Tuning a minibinder against a Micrococcales thioesterase domain-containing protein

A phenylalanine sits on one strand of this target, a thioesterase domain-containing protein from Micrococcales, with its backbone available to hydrogen-bond to a partner. Around it lie threonines, acidic side chains and a loop carrying a proline. This was the site for a 66-residue minibinder, whose variants were each compared with the best so far, the working design. All structures and binding outcomes here were computed, and none was measured.

The target sequence: MTDKSSKPETGGTNKTTQATHENHPFATELTEANIPHVAWEYLRHHGPGELVTKLGIVFDTFTVEELTATMPVETNTQVAGILHGGASAALAETLGSFAAALHIVDSGLQGKSPVGVDLNITHHRGGVSGRVRGVCTPAHLGRTTTSHDIKIYDENNKLVATARITNQLIDLR

The starting binder: MLTIALKRVSENEIVYLYDDGSVATTRNGEIIAFEPLALTPEDVRRAARSRDFAAYVAEVLRRKRQ

Structure prediction before any mutation:
Amino acid sequence: MTDKSSKPETGGTNKTTQATHENHPFATELTEANIPHVAWEYLRHHGPGELVTKLGIVFDTFTVEELTATMPVETNTQVAGILHGGASAALAETLGSFAAALHIVDSGLQGKSPVGVDLNITHHRGGVSGRVRGVCTPAHLGRTTTSHDIKIYDENNKLVATARITNQLIDLR
Amino acid sequence: MLTIALKRVSENEIVYLYDDGSVATTRNGEIIAFEPLALTPEDVRRAARSRDFAAYVAEVLRRKRQ
């Protein structure tokens, strides 16, 4: 048994933060998606979202200025056996929504929640095998609106799709 | 300690940044390096925002080995 396979999950922090992390109802799903602990309290009620888990989305970069995630082709195919365009759209939506949420946390806008209000995607190439990689970067980071660009690549770095997503930051209370 | 940012730096390696300034590197999901308390709070804030945080972290660590 190789117990060296675990990802870094905990560290020395204040007692309140650690207790919240240890008892998180979606710890398994969040760990499997490689979502950093800083986002876990924001995700307490629904985790990463069931669609993220179903699609096998896993994050590789998680910072305000860039988020990236991968998604398998095999479990997300359409009738011709290549990546479903809707799966690409769901990857883009996921990246943009998490990027907007991270902007909220980073900017001290914690009373807000991002709501996706527009997604445009153009499909340039089929995803054939392995995992596709989505790269999300900000175009505009505001107090009421964010806009992000997403590019999706196959394992050979060929462009599969490009997208733009707009989120409105609304008051939850 | 809690992870606050991460970046894949190669096909099989990811660098993780923690809120206390510690840094871990994994290879194929296994921790292969851990630098406790490597970054100051100011360095943590700058690194967590950066598109190039892994390069920033590497530079800070190089300086501290001084």

In the starting model, the binder's opening loop and first strand ran across the site. Binder Thr3, Leu6 and Arg8 made backbone hydrogen bonds to the target, while binder Lys7, Arg8 and Arg49 met acidic side chains.

Round 1 changed binder leucine 6 to isoleucine, glutamate 30 to glutamine and arginine 49 to valine. Leu6 had nestled among target Asn34, Pro36, Asp60, Thr61 and Phe62, pairing backbones with that phenylalanine. Glu30, on the fourth strand, had grazed target Ser5, and Arg49, on the first helix, had formed a salt bridge with target Asp106. The variant was predicted to bind less strongly than the working design. It had no reliable placement on the target. A branch nearer the backbone at position 6 or the missing charge at 49 could have been responsible, but the mutations could not be judged separately.

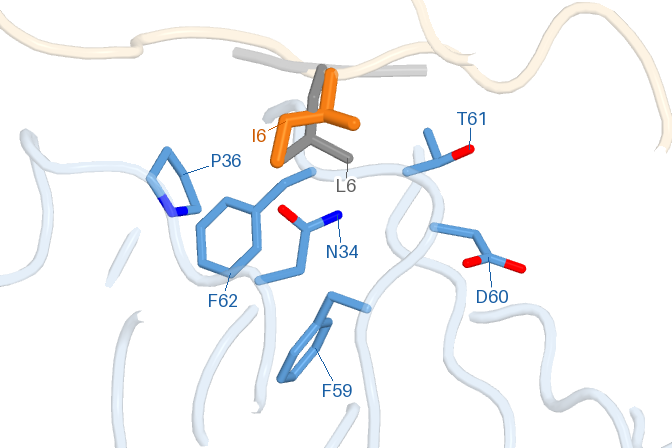
Leucine 6 to isoleucine, overlaid on the earlier pose near target Pro36 and Phe62, with the old side chain gray, the new one orange and target residues blue. Each close-up shows one of several predicted models, with close polar atoms joined by dashes; the discussion ignores those that don't recur across predictions.

Round 2 combined arginine 8 to leucine, alanine 48 to serine and arginine 51 to methionine. Binder Arg8 had made a salt bridge with target Asp60, and Ala48, in the first helix, had brushed target Thr63 and Val64. Arg51, in a loop, had hydrogen-bonded through its backbone to target Glu65 and leaned on Glu66. Together the changes hurt predicted binding. No trustworthy pose emerged, though removing positive charges beside an acidic surface was a plausible cause.

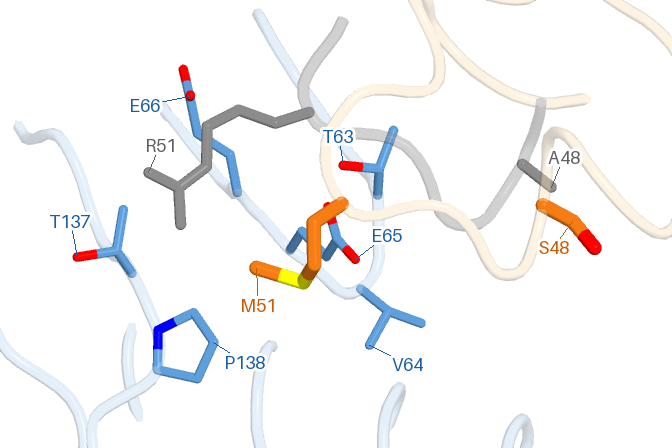
Arginine 51 to methionine and alanine 48 to serine, overlaid on the earlier pose beside target Thr63, Val64, Glu65 and Glu66.

Round 3 changed lysine 7 to glutamate on the binder's first strand. The lysine had rested against target Thr61 and formed a salt bridge with Glu66. Modelling suggested poorer binding. The new contacts were uncertain, but the mutation probably turned attraction to target Glu66 into repulsion.

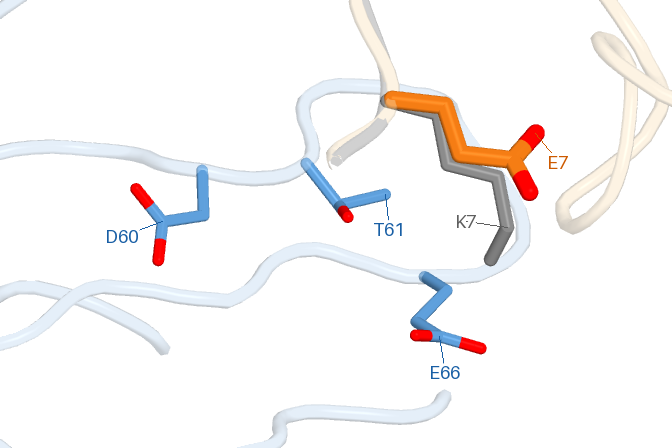
Lysine 7 to glutamate, overlaid on the earlier pose with target Asp60, Thr61 and Glu66.

Round 4 took binder glutamate 30 to serine, shortening a side chain that had only skimmed target Ser5. I'd call this one neutral for predicted binding, and it was not kept. The serine made no lasting contact, and binder Arg51 stopped leaning on target Glu66. Neither contact seemed to have contributed much.

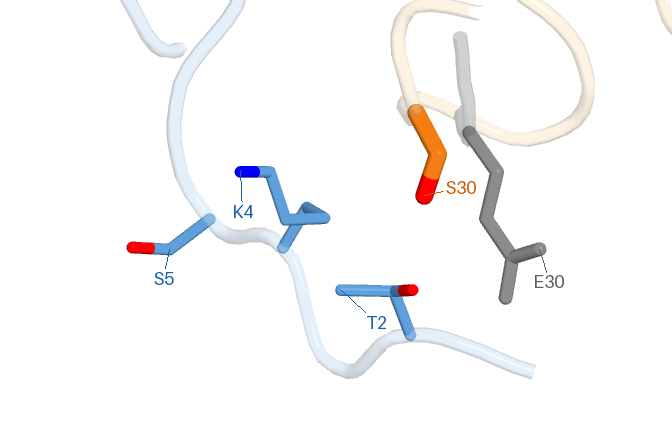
Glutamate 30 to serine, with target Thr2, Lys4 and Ser5.

Round 5 changed arginine 51 to lysine, in the binder loop that touched target Glu65 and Glu66. After this mutation, the binder was expected to hold about as tightly as the working design, which stayed in place. The pose shifted, but lysine kept both the backbone hydrogen bond and the packing. One long, positive side chain apparently stood in for another.

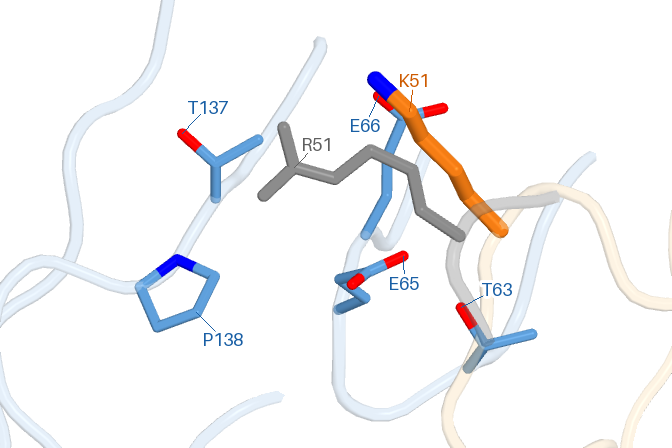
Arginine 51 to lysine, near target Glu65, Glu66 and Thr137.

Round 6 changed binder leucine 6 to histidine, where the leucine had sat against target Pro36, Phe62 and their neighbours. The mutant was predicted to bind less avidly than the working design. Its position on the target was doubtful. A rigid, polar ring may have fitted badly in a space that had held a hydrocarbon chain.

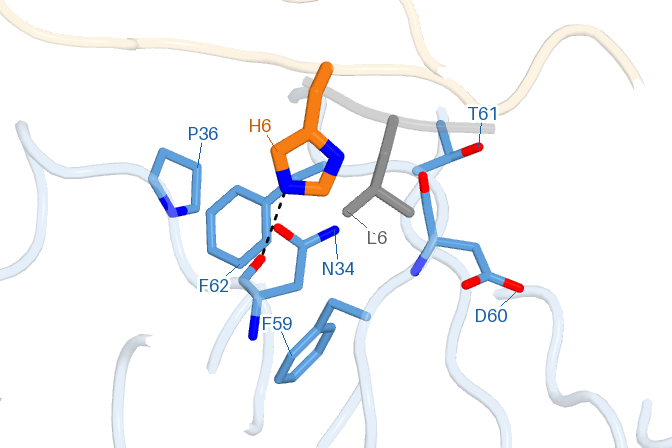
Leucine 6 to histidine, among target Asn34, Pro36, Phe59 and Phe62.

Round 7 tried leucine 6 to glutamate, against the same target patch. This variant bound less strongly than the working design in the calculations. No dependable pose was found. Burying a charge is costly, and doing so next to target Asp60 would likely have added repulsion.

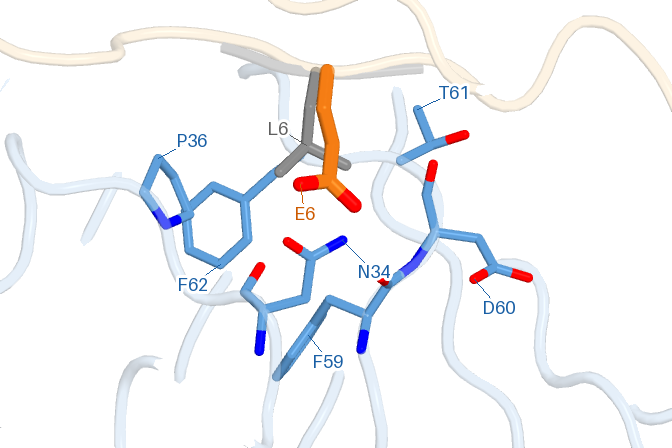
Leucine 6 to glutamate, overlaid on the earlier pose near target Pro36, Asp60 and Phe62.

Round 8 changed binder glutamate 30 to leucine, at the glancing contact with target Ser5. The change was roughly neutral for predicted binding, so glutamate stayed. The binder shifted, and leucine found no consistent partner. With a small polar residue and a greasy one faring alike, the position looked peripheral.

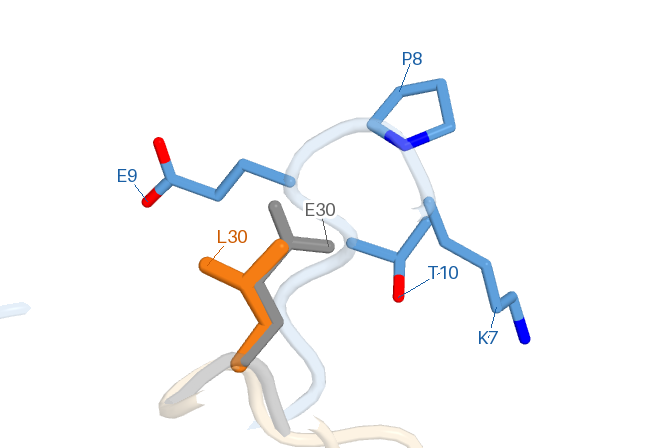
Glutamate 30 to leucine, with the old binder overlaid on the new pose near target Lys7, Pro8, Glu9 and Thr10.

Round 9 changed aspartate 20 to tyrosine, in a binder loop that had no regular contact with the target. The calculations pointed to poorer binding. The variant could not be placed with confidence, and the contacts offered no explanation. Aspartate often stabilizes turns, so the binder's own shape may have suffered.

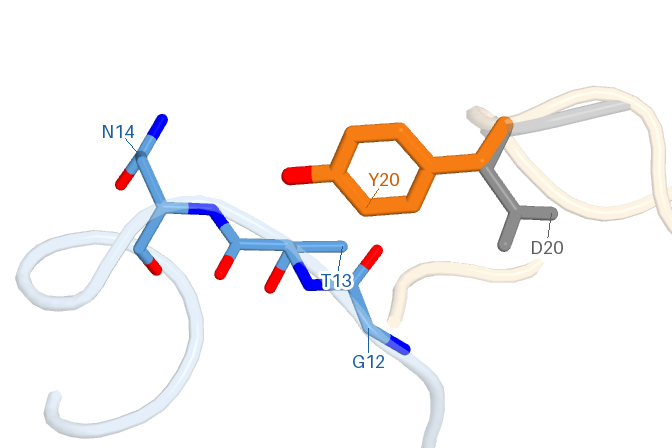
Aspartate 20 to tyrosine, overlaid on the earlier pose with target Gly12, Thr13 and Asn14.

Round 10 changed binder leucine 6 to methionine. The leucine had lain between the target's Pro36 loop and Phe62 strand. I'd call this a winner for predicted binding, and it became the working design. Methionine kept leucine's contacts, including the backbone pairing, and also reached target Phe59. The pose shifted, bringing binder Met1 against target Pro8, and binder Thr3 and Tyr16 against target Thr10. A longer, unbranched, flexible side chain probably filled the hydrophobic space more fully.

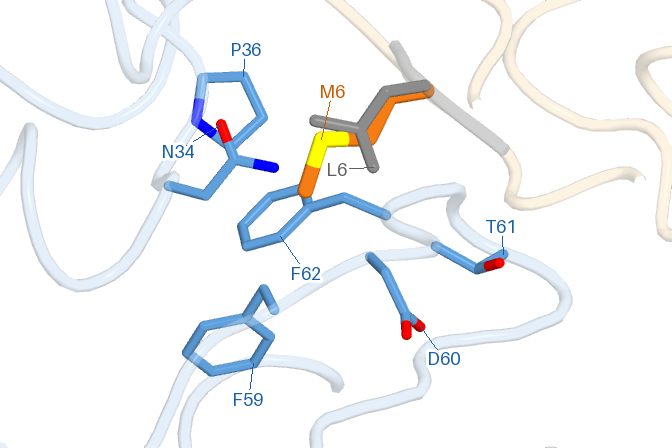
Leucine 6 to methionine, among target Asn34, Pro36, Phe59 and Phe62.

Round 11 changed phenylalanine 53 to methionine in the binder's second helix, where the ring had pressed on target Thr63. With this mutation the binder was expected to hold more tightly, and it was carried forward. Methionine touched that threonine only lightly, and binder Arg51 lost a contact with target Glu65, so the contacts did not explain the gain. A flexible chain may simply have been easier to accommodate.

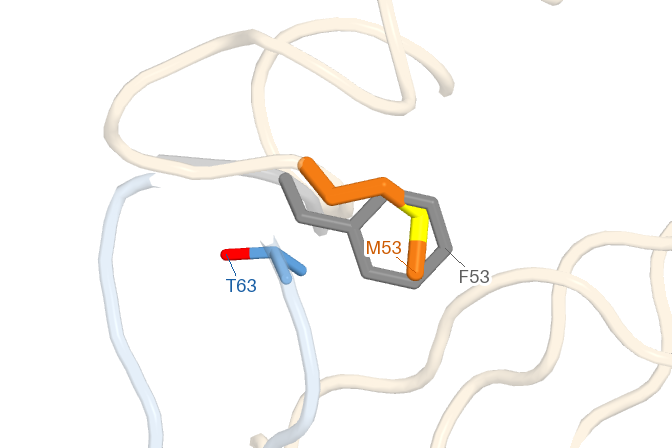
Phenylalanine 53 to methionine, beside target Thr63.

Round 12 changed tyrosine 18 to histidine on the binder's second strand, where tyrosine had made no persistent target contact. The mutant was expected to bind less avidly than the working design. Histidine made none either, but the pose moved and binder Thr3 lost a hydrogen bond to the backbone of target His37. The tyrosine may have supported the interface indirectly.

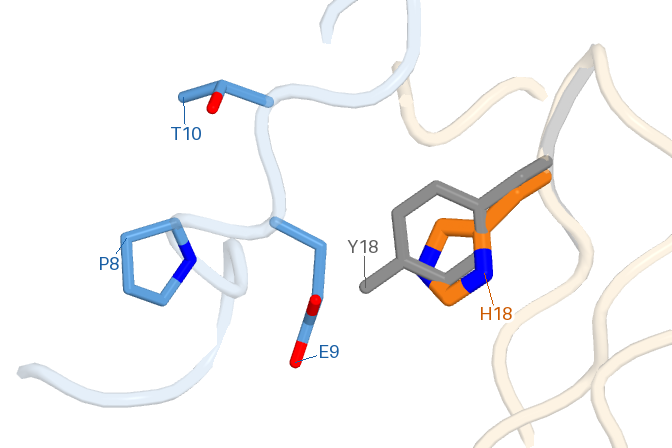
Tyrosine 18 to histidine, with target Pro8, Glu9 and Thr10.

Round 13 changed binder methionine 6 to phenylalanine. Methionine had touched target Asn34, Pro36 and the stretch from Phe59 to Phe62. The variant was predicted to bind far less strongly than the working design. It had no convincing pose. Hydrophobicity alone seemed insufficient here: the broad, stiff ring probably could not follow the path that methionine took.

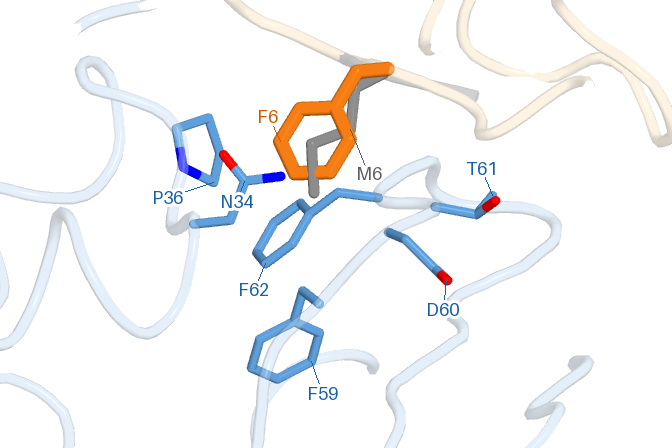
Methionine 6 to phenylalanine, among target Asn34, Pro36, Phe59 and Phe62.

Round 14 changed leucine 2 to lysine in the binder's opening loop, where leucine had lain against target His37. The change badly hurt predicted binding. The resulting contacts were unclear. Replacing a nonpolar contact with a charged residue may have unsettled the hydrogen bonds made by binder Thr3 next door.

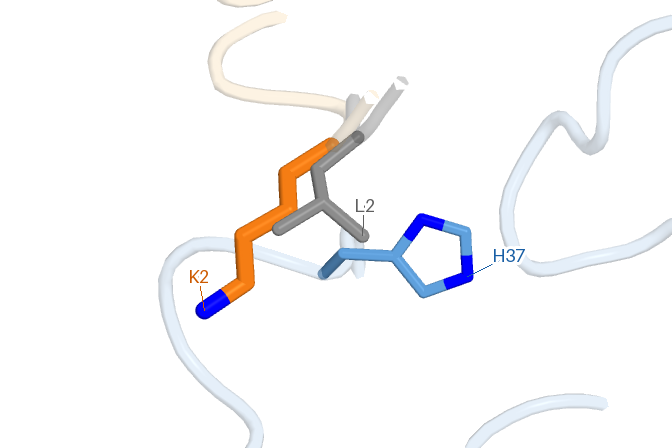
Leucine 2 to lysine, overlaid on the earlier pose beside target His37.

Round 15 combined isoleucine 4 to valine and serine 10 to alanine, on the binder's first strand, with isoleucine 31 to threonine on its fourth. Only Ile4 had consistently touched the target, at Val38. Modelling suggested better binding, and all three mutations entered the working design. Valine kept that contact and the other two residues gained none, so the contacts did not reveal which mutation mattered.

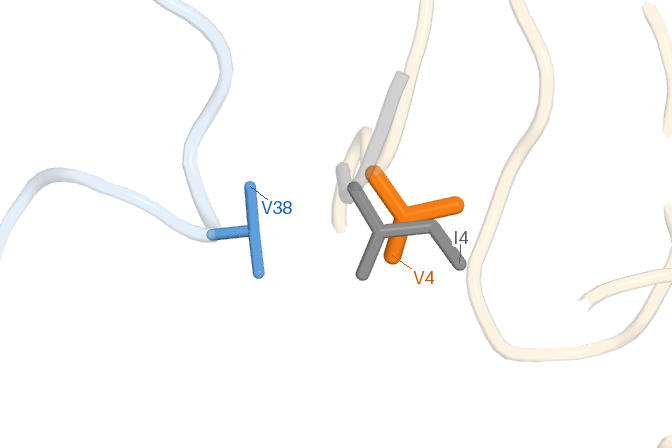
Isoleucine 4 to valine, beside target Val38.

Round 16 returned binder alanine 10 to serine, at a position with no stable target contact. I'd call it a loser for predicted binding, and alanine stayed. Serine did not engage the target either. This isolated alanine as a useful part of the previous trio, perhaps through an effect within the binder itself.

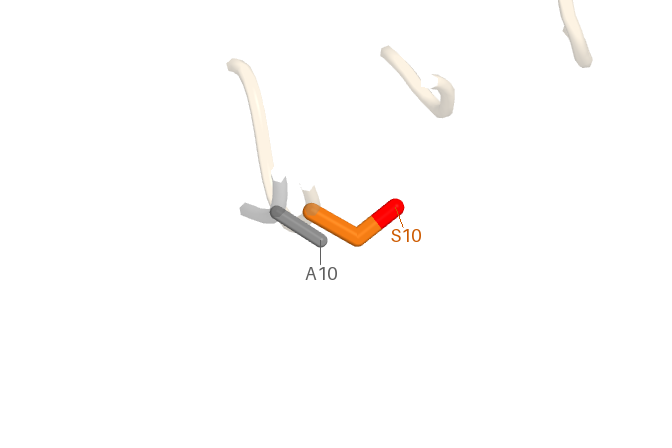
Alanine 10 to serine, with no target residue close enough to draw.

Round 17 returned binder threonine 31 to isoleucine; the threonine had likewise lacked a steady partner on the target. Afterwards the binder was predicted to hold more tightly, and this became the working design. Isoleucine also stayed off the interface, but binder Ala48 and Arg49 gained backbone hydrogen bonds with target Val64 and Glu65, respectively. Arg49 also settled against target Val64, while losing a hydrogen bond to the backbone of target Asp106. Better packing inside the binder may have helped position its first helix.

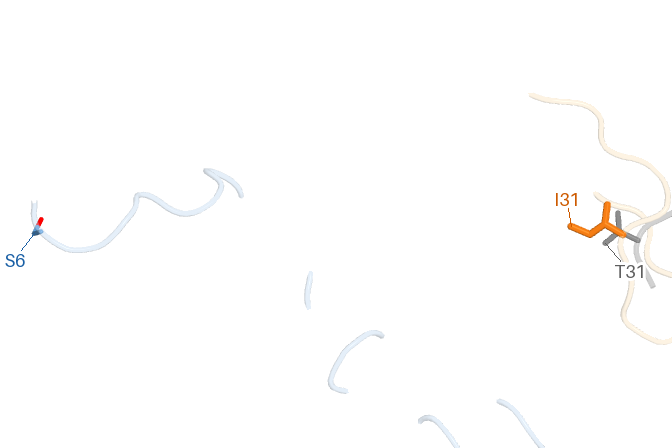
Threonine 31 to isoleucine, with target Ser6.

That variant was the best overall, with a confidently modelled interface and far better predicted binding than the start. It carried isoleucine 4 to valine, leucine 6 to methionine, serine 10 to alanine and phenylalanine 53 to methionine.

Its sequence: MLTVAMKRVAENEIVYLYDDGSVATTRNGEIIAFEPLALTPEDVRRAARSRDMAAYVAEVLRRKRQ

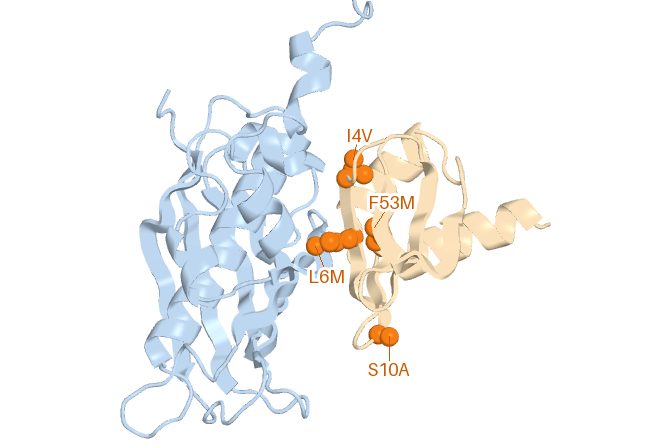
The whole final complex, with the target pale blue, the binder pale orange and side chains that differ from the start as orange spheres.

The predictions favored a binder that laid its backbone against target His37, Val38, Asp60 and Phe62, with a helix meeting Val64 and Glu65. Binder position 6 did best with methionine, slim, flexible and nonpolar, reaching target Phe59. Leucine at binder position 2 suited target His37, beside the hydrogen-bonding binder Thr3. Valine or isoleucine at 4 covered target Val38, although that swap was never tested alone, and methionine beat phenylalanine at 53. Positive side chains at binder positions 7, 8, 49 and 51 matched target Glu66, Asp60, Asp106 and Glu65, with the clearest evidence at 7.

Away from the interface, the predictions favored keeping binder Ala10, Tyr18, Asp20 and Ile31, while position 30 was tolerant. The things to avoid were rings or an acidic residue at 6, lysine at 2 and a negative charge at 7.